Mutating a minibinder against Methanocella HypC

The target is the hydrogenase expression/formation protein HypC from Methanocella: MCLAVLAQLKEIKEGNIAVADFGGLTQEVRLDLLEEPKIDDWVLVHTGFAIQVVDEKEAMEMKKVLDEVAAINEEMDNART

The starting design is a minibinder of 77 residues: PSAAERIIEELFGPALHSSEPARLFGRAFLNVARSDSLALRRRVWELFRRLFPGSDEVFRSFAEFDRFLERIRRAMQ

This is the structural model for those sequences.
């Protein structure tokens, strides 16, 4: 699978491990590829590794995409009632 | 899960298909696969590409995405 997924670091643990929030799902991810990961950083995750930090502005634009998808779903679900 | 839902879960993989992005896009794929609206299919494709940077390698064109939606539509029948 080629998809990378946006997550936010919620806890930094020993051994270059972090707890990351994928929007309702949390999982441990490896930080070995990042230089200075911090709590609350937004990251792209691929195959269990955080591969890059995404700045907050870009992360908020990505979250707006999710809001737009949710709105489409509500609109289409309502049209079927 | 239904046959259509299994197709969508394969796209995201076992680690991610329960995540909020996968659930939202999975629902959207089901919704637009049933729709006659080409514009709505294109909008969902554009949103998918904006959120998932690697998606350009998964669906290299709208035509590939549209064919994926047709697989989903047929699986819903």
């Amino acid at each position: 699978m080629c998809l990378a997924v946006l997550a936010q670091l919620k806890e930094i643990k020993e051994g270059n491990i972090a707890v990351a929030d994928f929007g309702g799902l949390t999982q441990e991810v490896r930080l070995d590829l990042l230089e200075e990961p911090k709590i609350d950083d937004w990251v792209l995750v691929h195959t269990g590794f955080a591969i890059q930090v995404v700045d907050e502005k870009e992360a908020m634009e990505m979250k707006k995409v999710l809001d737009e998808v949710a709105a489409i779903n509500e609109e289409m679900d309502n049209a079927r009632t | 899960p239904s046959a259509a839902e299994r197709i969508i879960e394969e796209l995201f993989g076992p680690a991610l298909h329960s995540s909020e992005p996968a659930r939202l896009f999975g629902r959207a794929f089901l919704n637009v696969a049933r729709s006659d609206s080409l514009a709505l299919r294109r909008r969902v494709w554009e949103l998918f590409r904006r959120l998932f940077p690697g998606s350009d390698e998964v669906f290299r064109s709208f035509a590939e995405f549209d064919r994926f939606l047709e697989r989903i539509r047929r699986a819903m029948q």

The site on HypC has two parts. One is a helix whose exposed face runs from the nonpolar Met62, Val65, Leu66 and Val69 toward a more polar end with Asn73, Asp77 and Arg80. The other is a patch of loops and strands that includes Leu3, Val5, Phe22 and Gln27. The binder lays its third and fourth helices against the target helix, while its first two helices and nearby loops meet the patch.

All structures and outcomes here are computed predictions, and none has been checked by experiment. Each mutant is made from the best design so far, called the incumbent, and is compared with it. Mutations are always in the binder.

The first mutant combines Arg27→Gln and Asn31→Met, which are predicted to weaken binding greatly. In the starting design, these third-helix residues face the polar end of the target helix. Arg27 lies against target Asn73 and forms a salt bridge with Asp77, while Asn31 hydrogen-bonds to target Asn73 and touches Met76. The mutant cannot be placed reliably on the target, so its contacts are unknown. Glutamine lacks arginine's charge and methionine lacks asparagine's amide, and either loss could matter. The starting design remains the incumbent.

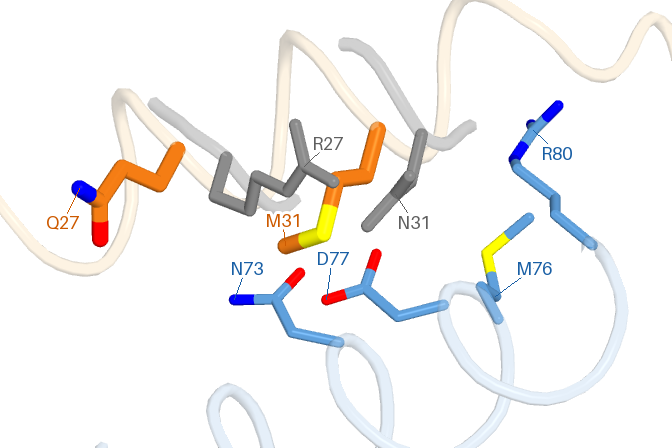
Arg27→Gln and Asn31→Met are overlaid on the earlier pose, with old side chains in gray, new ones in orange, and target Asn73, Met76, Asp77 and Arg80 in blue. In every panel, a dashed line is a polar contact in that particular model; only those that persist from model to model count as bonds in the text.

Predicted affinity after Ala28→Gly stands far below that of the incumbent. Ala28, in the third helix, hydrogen-bonds through its backbone to target Asn73. Glycine has the same backbone atoms, yet the model finds no dependable complex for this mutant. Glycine's flexibility makes a helix costlier to form, so the mutation may unsettle the segment that presents this bond. Ala28 stays.

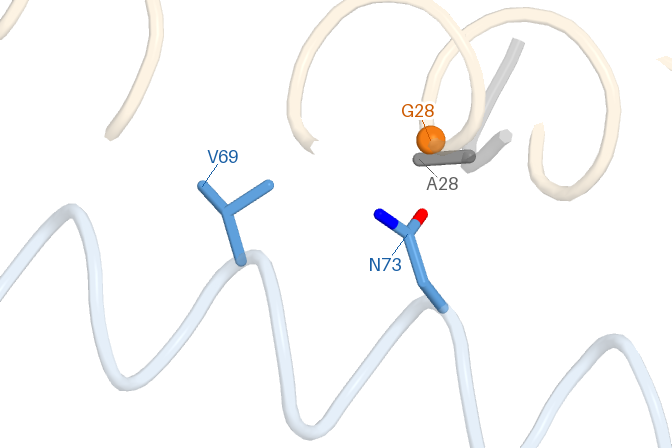
Ala28→Gly is shown with target Val69 and Asn73.

In the predictions, Ser18→Ile with Glu20→Lys appears to boost binding. Ser18, in the second helix, has no lasting contact with the target, whereas isoleucine reaches target Phe22 and Gln27. Position 20, in the third helix, stays against target Gly23, but its backbone-to-backbone hydrogen bond moves from Gly23 to Phe22. Covering an aromatic ring with a branched nonpolar side chain is a plausible gain, though the two mutations cannot be judged separately. Both are carried forward.

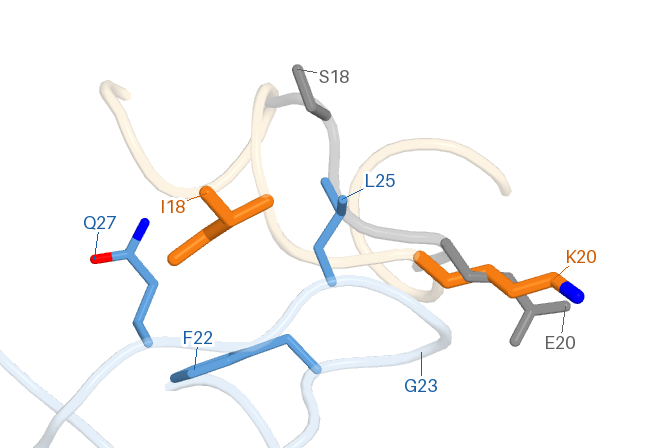
Ser18→Ile and Glu20→Lys are shown with target Phe22, Gly23, Leu25 and Gln27.

Per the model, Leu24→Glu probably boosts affinity for the target. Leucine at this third-helix position rests on target Ala70 and bonds through its backbone to Asn73. Glutamate keeps both contacts, reaches target Leu66 and adds a side-chain hydrogen bond to Asn73. Its methylene groups can pack while its tip accepts a bond, which may suit this border between nonpolar and polar surface. Contacts also shift elsewhere: binder Phe52 and Pro53 gain some, and Leu11, Phe25 and Arg34 lose some. Glu24 joins the incumbent.

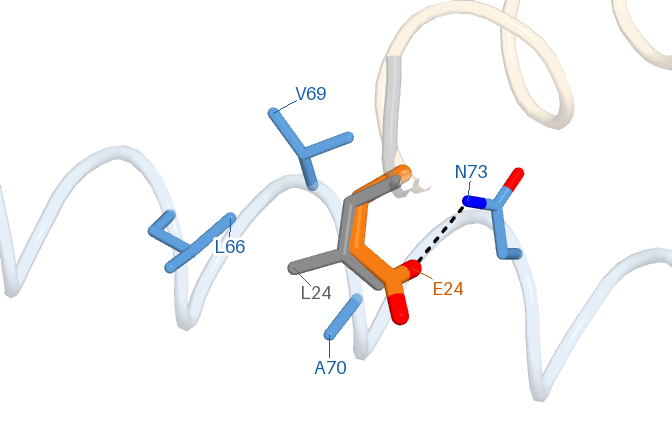
Leu24→Glu is shown with target Leu66, Val69, Ala70 and Asn73.

For Phe12→Val with Glu24→Gln, predicted binding is much lower. Gln24 keeps the hydrogen bonds to target Asn73 but leaves Leu66. Val12, in the first helix, still touches target Leu3 and even adds a backbone bond to it. However, binder Leu11 loses target Leu3, and binder Phe52 loses target Val5. Shrinking the aromatic ring may loosen this nonpolar cluster, although the lost charge at position 24 could also contribute. Neither mutation is kept.

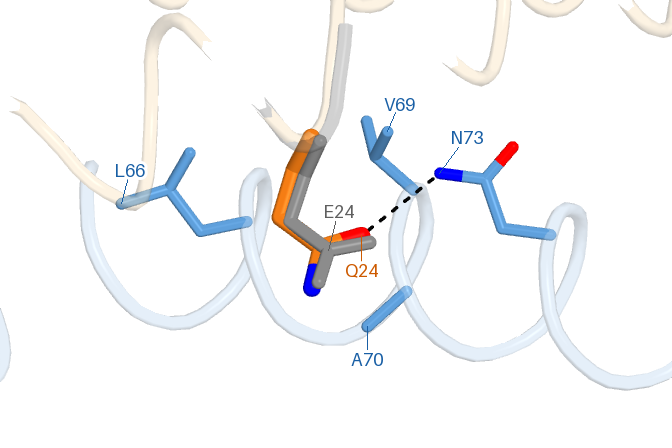
Glu24→Gln is shown with target Leu66, Val69, Ala70 and Asn73.

Phe25→Arg sharply weakens modelled binding. Binder Phe25 extends from the third helix onto target Val69, in the nonpolar stretch of the target helix. No trustworthy arrangement emerges with arginine. A likely reason is that its charged group must shed water to enter this spot, and valine offers no polar partner in return. Phenylalanine stays.

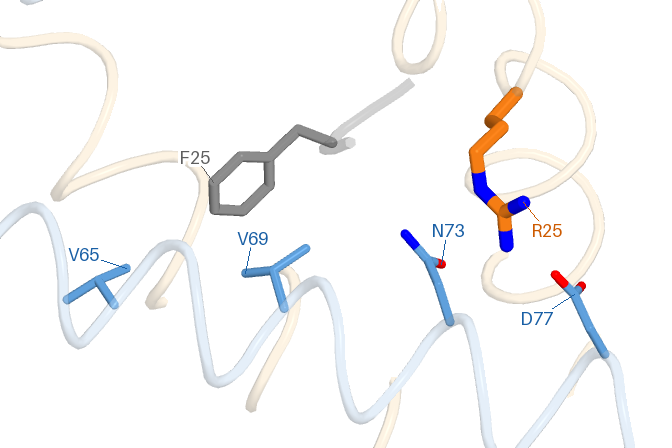
Phe25→Arg is overlaid on the earlier pose beside target Val65, Val69, Asn73 and Asp77.

Computed affinity after Phe12→Val and Asn31→Glu stands far below that of the incumbent. Val12 only grazes target Cys2 and Leu3. Glu31 stays on target Met76 and makes a salt bridge with Arg80, but it gives up the hydrogen bond to Asn73 and brings its negative charge close to Asp77. Binder Glu24 also loses target Ala70. A salt bridge may be worth little when a like charge sits next door, though Val12 could account for much of the drop. The incumbent is unchanged.

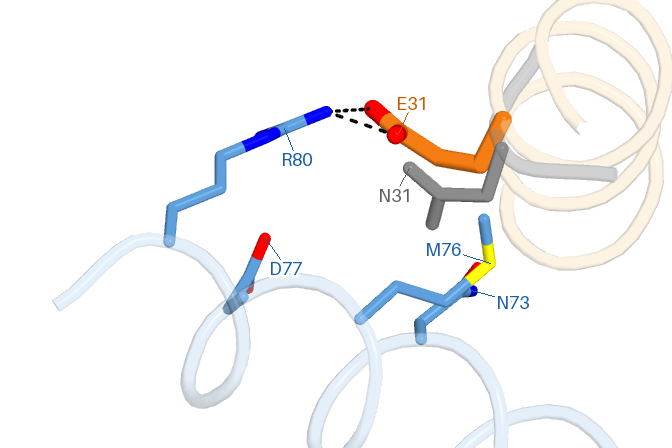
Asn31→Glu is shown with target Asn73, Met76, Asp77 and Arg80.

In the predictions, Ala15→Val with Ala28→Tyr appears to compromise binding severely. Ala15, in the second helix, sits against target Val5, and Ala28 lies close enough to target Asn73 for a backbone bond. Larger side chains may hold the two proteins apart at these points, but the mutant's placement is too uncertain to show a clash. Both alanines stay.

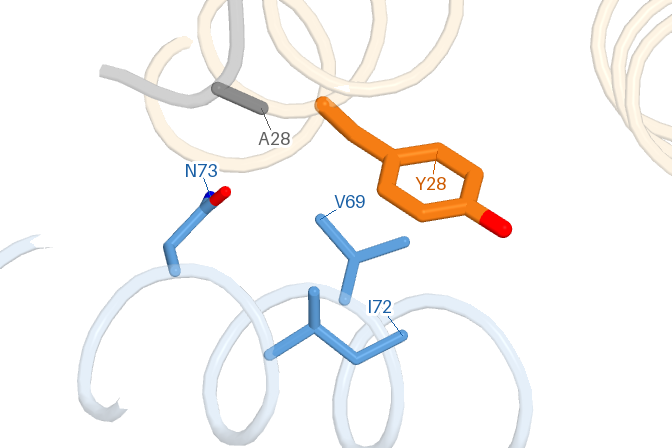
Ala28→Tyr is shown with target Val69, Ile72 and Asn73.

Per the model, Ser37→Asp with Leu51→Gln probably raises affinity. Position 37 lies in a loop and makes no persistent target contact with either side chain. In the fourth helix, Gln51 preserves leucine's contact with target Met62 and adds a hydrogen bond to the backbone of Leu66. Binder Lys20 also gains target Leu66, and binder Val32 gains target Met76. The contacts point toward Gln51, but an indirect effect of Asp37 cannot be excluded. Both enter the incumbent.

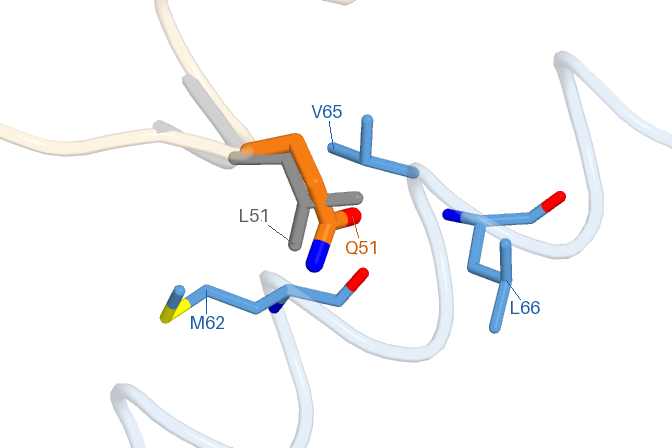
Leu51→Gln is shown with target Met62, Val65 and Leu66.

For the reversion Glu24→Leu, computed binding is lower. Leucine retains target Leu66 and the backbone bond to Asn73, but loses Ala70 and the side-chain hydrogen bond. Binder Leu11, Lys20 and Val32 lose contacts too. This swap has now been made alone in both directions, and both comparisons favor glutamate, so a more hydrophobic residue does not automatically make a better interface. Glu24 stays.

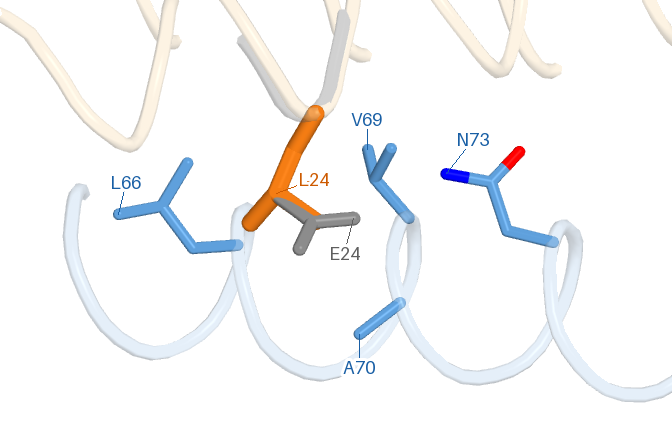
Glu24→Leu is shown with target Leu66, Val69, Ala70 and Asn73.

Pro21→Ala with Arg23→Met improves predicted binding. Both lie early in the third helix. Ala21 touches target Leu66 as proline does, and Met23 merely brushes target Leu25, where arginine brushes Gly23 and Leu25. Binder Gln51 actually loses its hydrogen bond to target Leu66, which suggests that bond is dispensable, and binder Val58 leaves target Met1. The contacts do not explain the gain. Both mutations are carried forward.

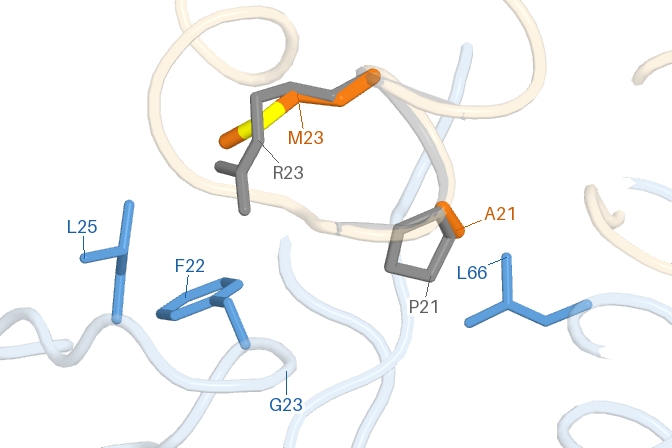
Pro21→Ala and Arg23→Met are shown with target Phe22, Gly23, Leu25 and Leu66.

Expected affinity after Glu24→Leu and Leu47→Asn stands far below that of the incumbent, and the model settles on no clear complex. Leu47, in the fourth helix, normally spans target Val65, Glu68 and Val69, a largely nonpolar surface that a small amide should cover poorly. Leucine at position 24 again removes a hydrogen-bonding side chain. That mutation alone did less harm in an earlier incumbent, which suggests that Asn47 adds to the damage. Neither is kept.

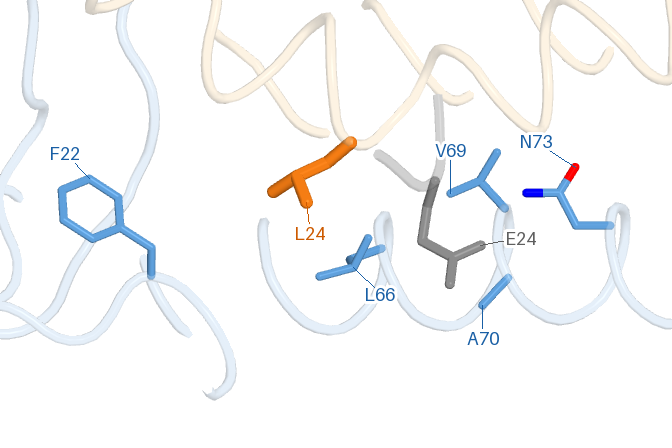
Glu24→Leu is overlaid on the earlier pose beside target Phe22, Leu66, Val69, Ala70 and Asn73.

In the predictions, Glu24→Ile with Arg27→Asn appears to compromise binding badly. Isoleucine cannot reproduce glutamate's side-chain bond to target Asn73, and the short, neutral asparagine cannot replace arginine's salt bridge with target Asp77. Removing both polar links is a plausible cause, though there is no reliable mutant complex to inspect. The incumbent holds.

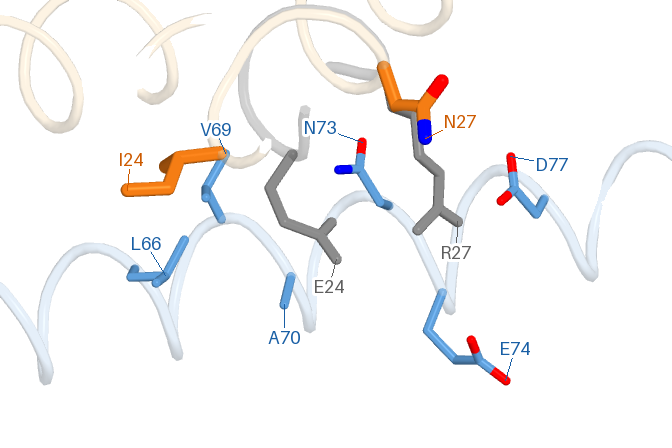
Glu24→Ile and Arg27→Asn are overlaid on the earlier pose beside target Leu66, Ala70, Asn73 and Asp77.

Per the model, Phe12→Val with Ser19→Tyr probably lowers affinity by a wide margin. Val12 still meets target Leu3, and Tyr19, in a loop, keeps target Val5 while adding Phe22. Around them, binder Leu11, Ala15 and Ile18 lose target Leu3, Val5 and Phe22 respectively, although binder Val58 regains target Met1. Tyrosine may simply displace its neighbors. Every mutant containing Val12 has fared much worse, which casts suspicion on it, but it has never been tested alone. Both mutations are dropped.

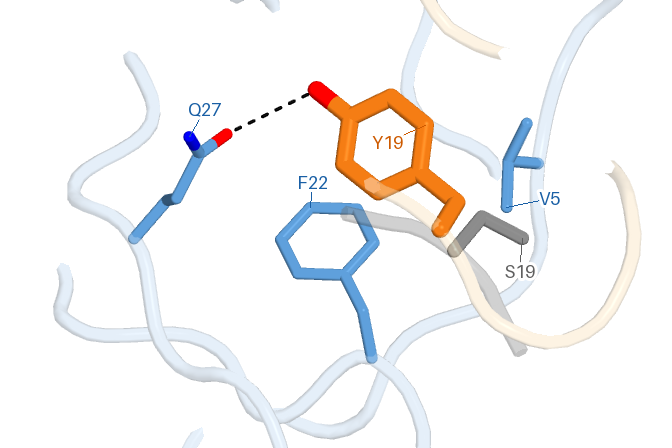
Ser19→Tyr is shown with target Val5, Phe22 and Gln27.

For Ala21→Pro with Gln51→Ala, modelled binding is lower. Position 21 touches target Leu66 either way, while Ala51 trades target Met62 for Val65. New contacts appear elsewhere, including a salt bridge from binder Arg50 to target Glu68 and a backbone bond from binder Leu11 to target Leu3, so added contacts are no guarantee of improvement. Either the loss of target Met62 or the return of proline may be responsible. Ala21 and Gln51 stay.

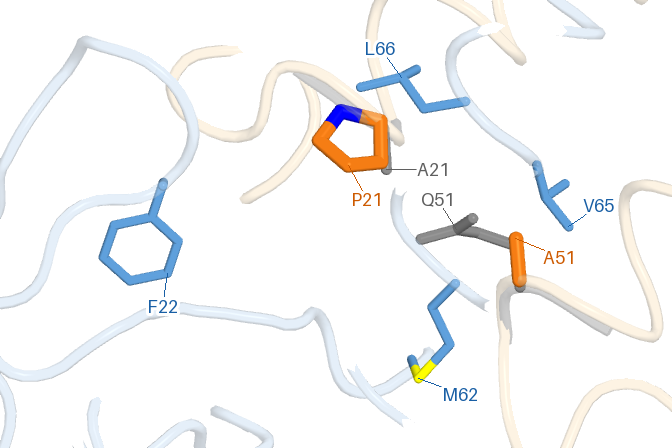
Ala21→Pro and Gln51→Ala are shown with target Phe22, Met62, Val65 and Leu66.

Leu47→Phe with Phe48→Met has essentially no effect on predicted binding. In the fourth helix, Phe47 keeps target Val65, Glu68 and Val69 and extends to Ile72, while Met48 loses phenylalanine's hold on target Leu3. Binder Leu11 and Ser55 gain contacts with that leucine, and binder Val32 leaves target Met76. The gains and losses may cancel, or each may be small. The incumbent is retained.

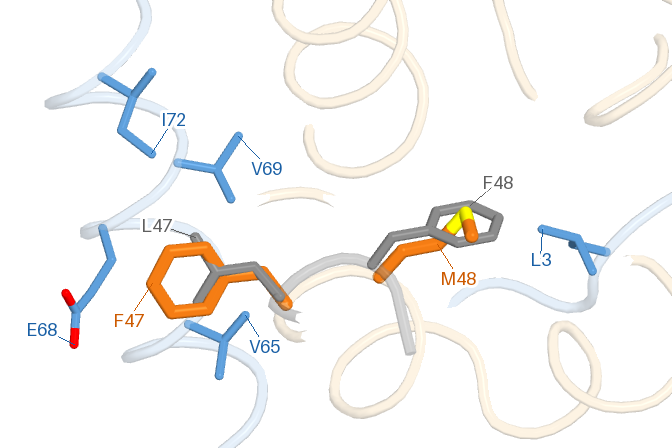
Leu47→Phe and Phe48→Met are shown with target Leu3, Val65, Glu68, Val69 and Ile72.

The best design overall carries Ser18→Ile, Glu20→Lys, Pro21→Ala, Arg23→Met, Leu24→Glu, Ser37→Asp and Leu51→Gln. It is predicted to bind far better than the starting design, with a confidently modelled interface.

Its sequence is: PSAAERIIEELFGPALHISKAAMEFGRAFLNVARSDDLALRRRVWELFRRQFPGSDEVFRSFAEFDRFLERIRRAMQ

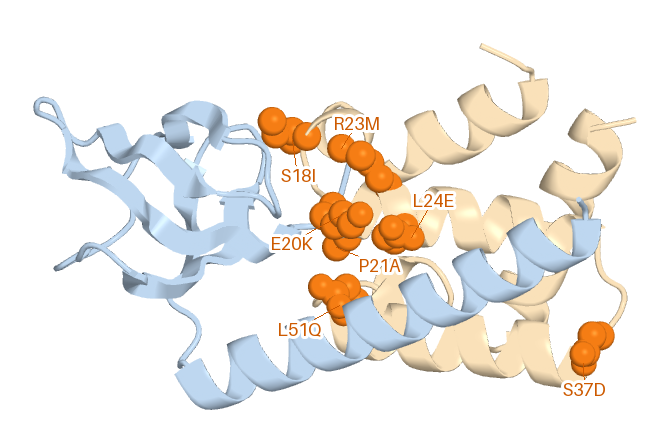
The final complex is shown with the target in pale blue, the binder in pale orange, and side chains that differ from the start as orange spheres.

Against HypC, the predictions favor a binder whose third helix surrounds target Asn73 with polar partners. That means glutamate at position 24 to pack and hydrogen-bond, arginine at 27 to pair with target Asp77, alanine at 28 for a close backbone approach, and a neutral amide at 31. The nonpolar stretch of the target helix is best met by phenylalanine at 25 and a large hydrophobic residue at 47, with glutamine at 51 reaching target Met62. On the patch, the favored design sets binder Phe12, Phe48 and Phe52 around target Leu3, a small Ala15 against target Val5, and Ile18 on target Phe22.

Single mutations support the choices at binder positions 24, 25 and 28, where the predictions disfavor leucine, arginine and glycine respectively. The other preferences rest on paired mutations or contacts alone. With that caution, the predictions also argue against shrinking position 12, adding bulk at 15, 19 or 28, removing the positive charge at 27, placing a negative charge at 31, and making position 47 polar.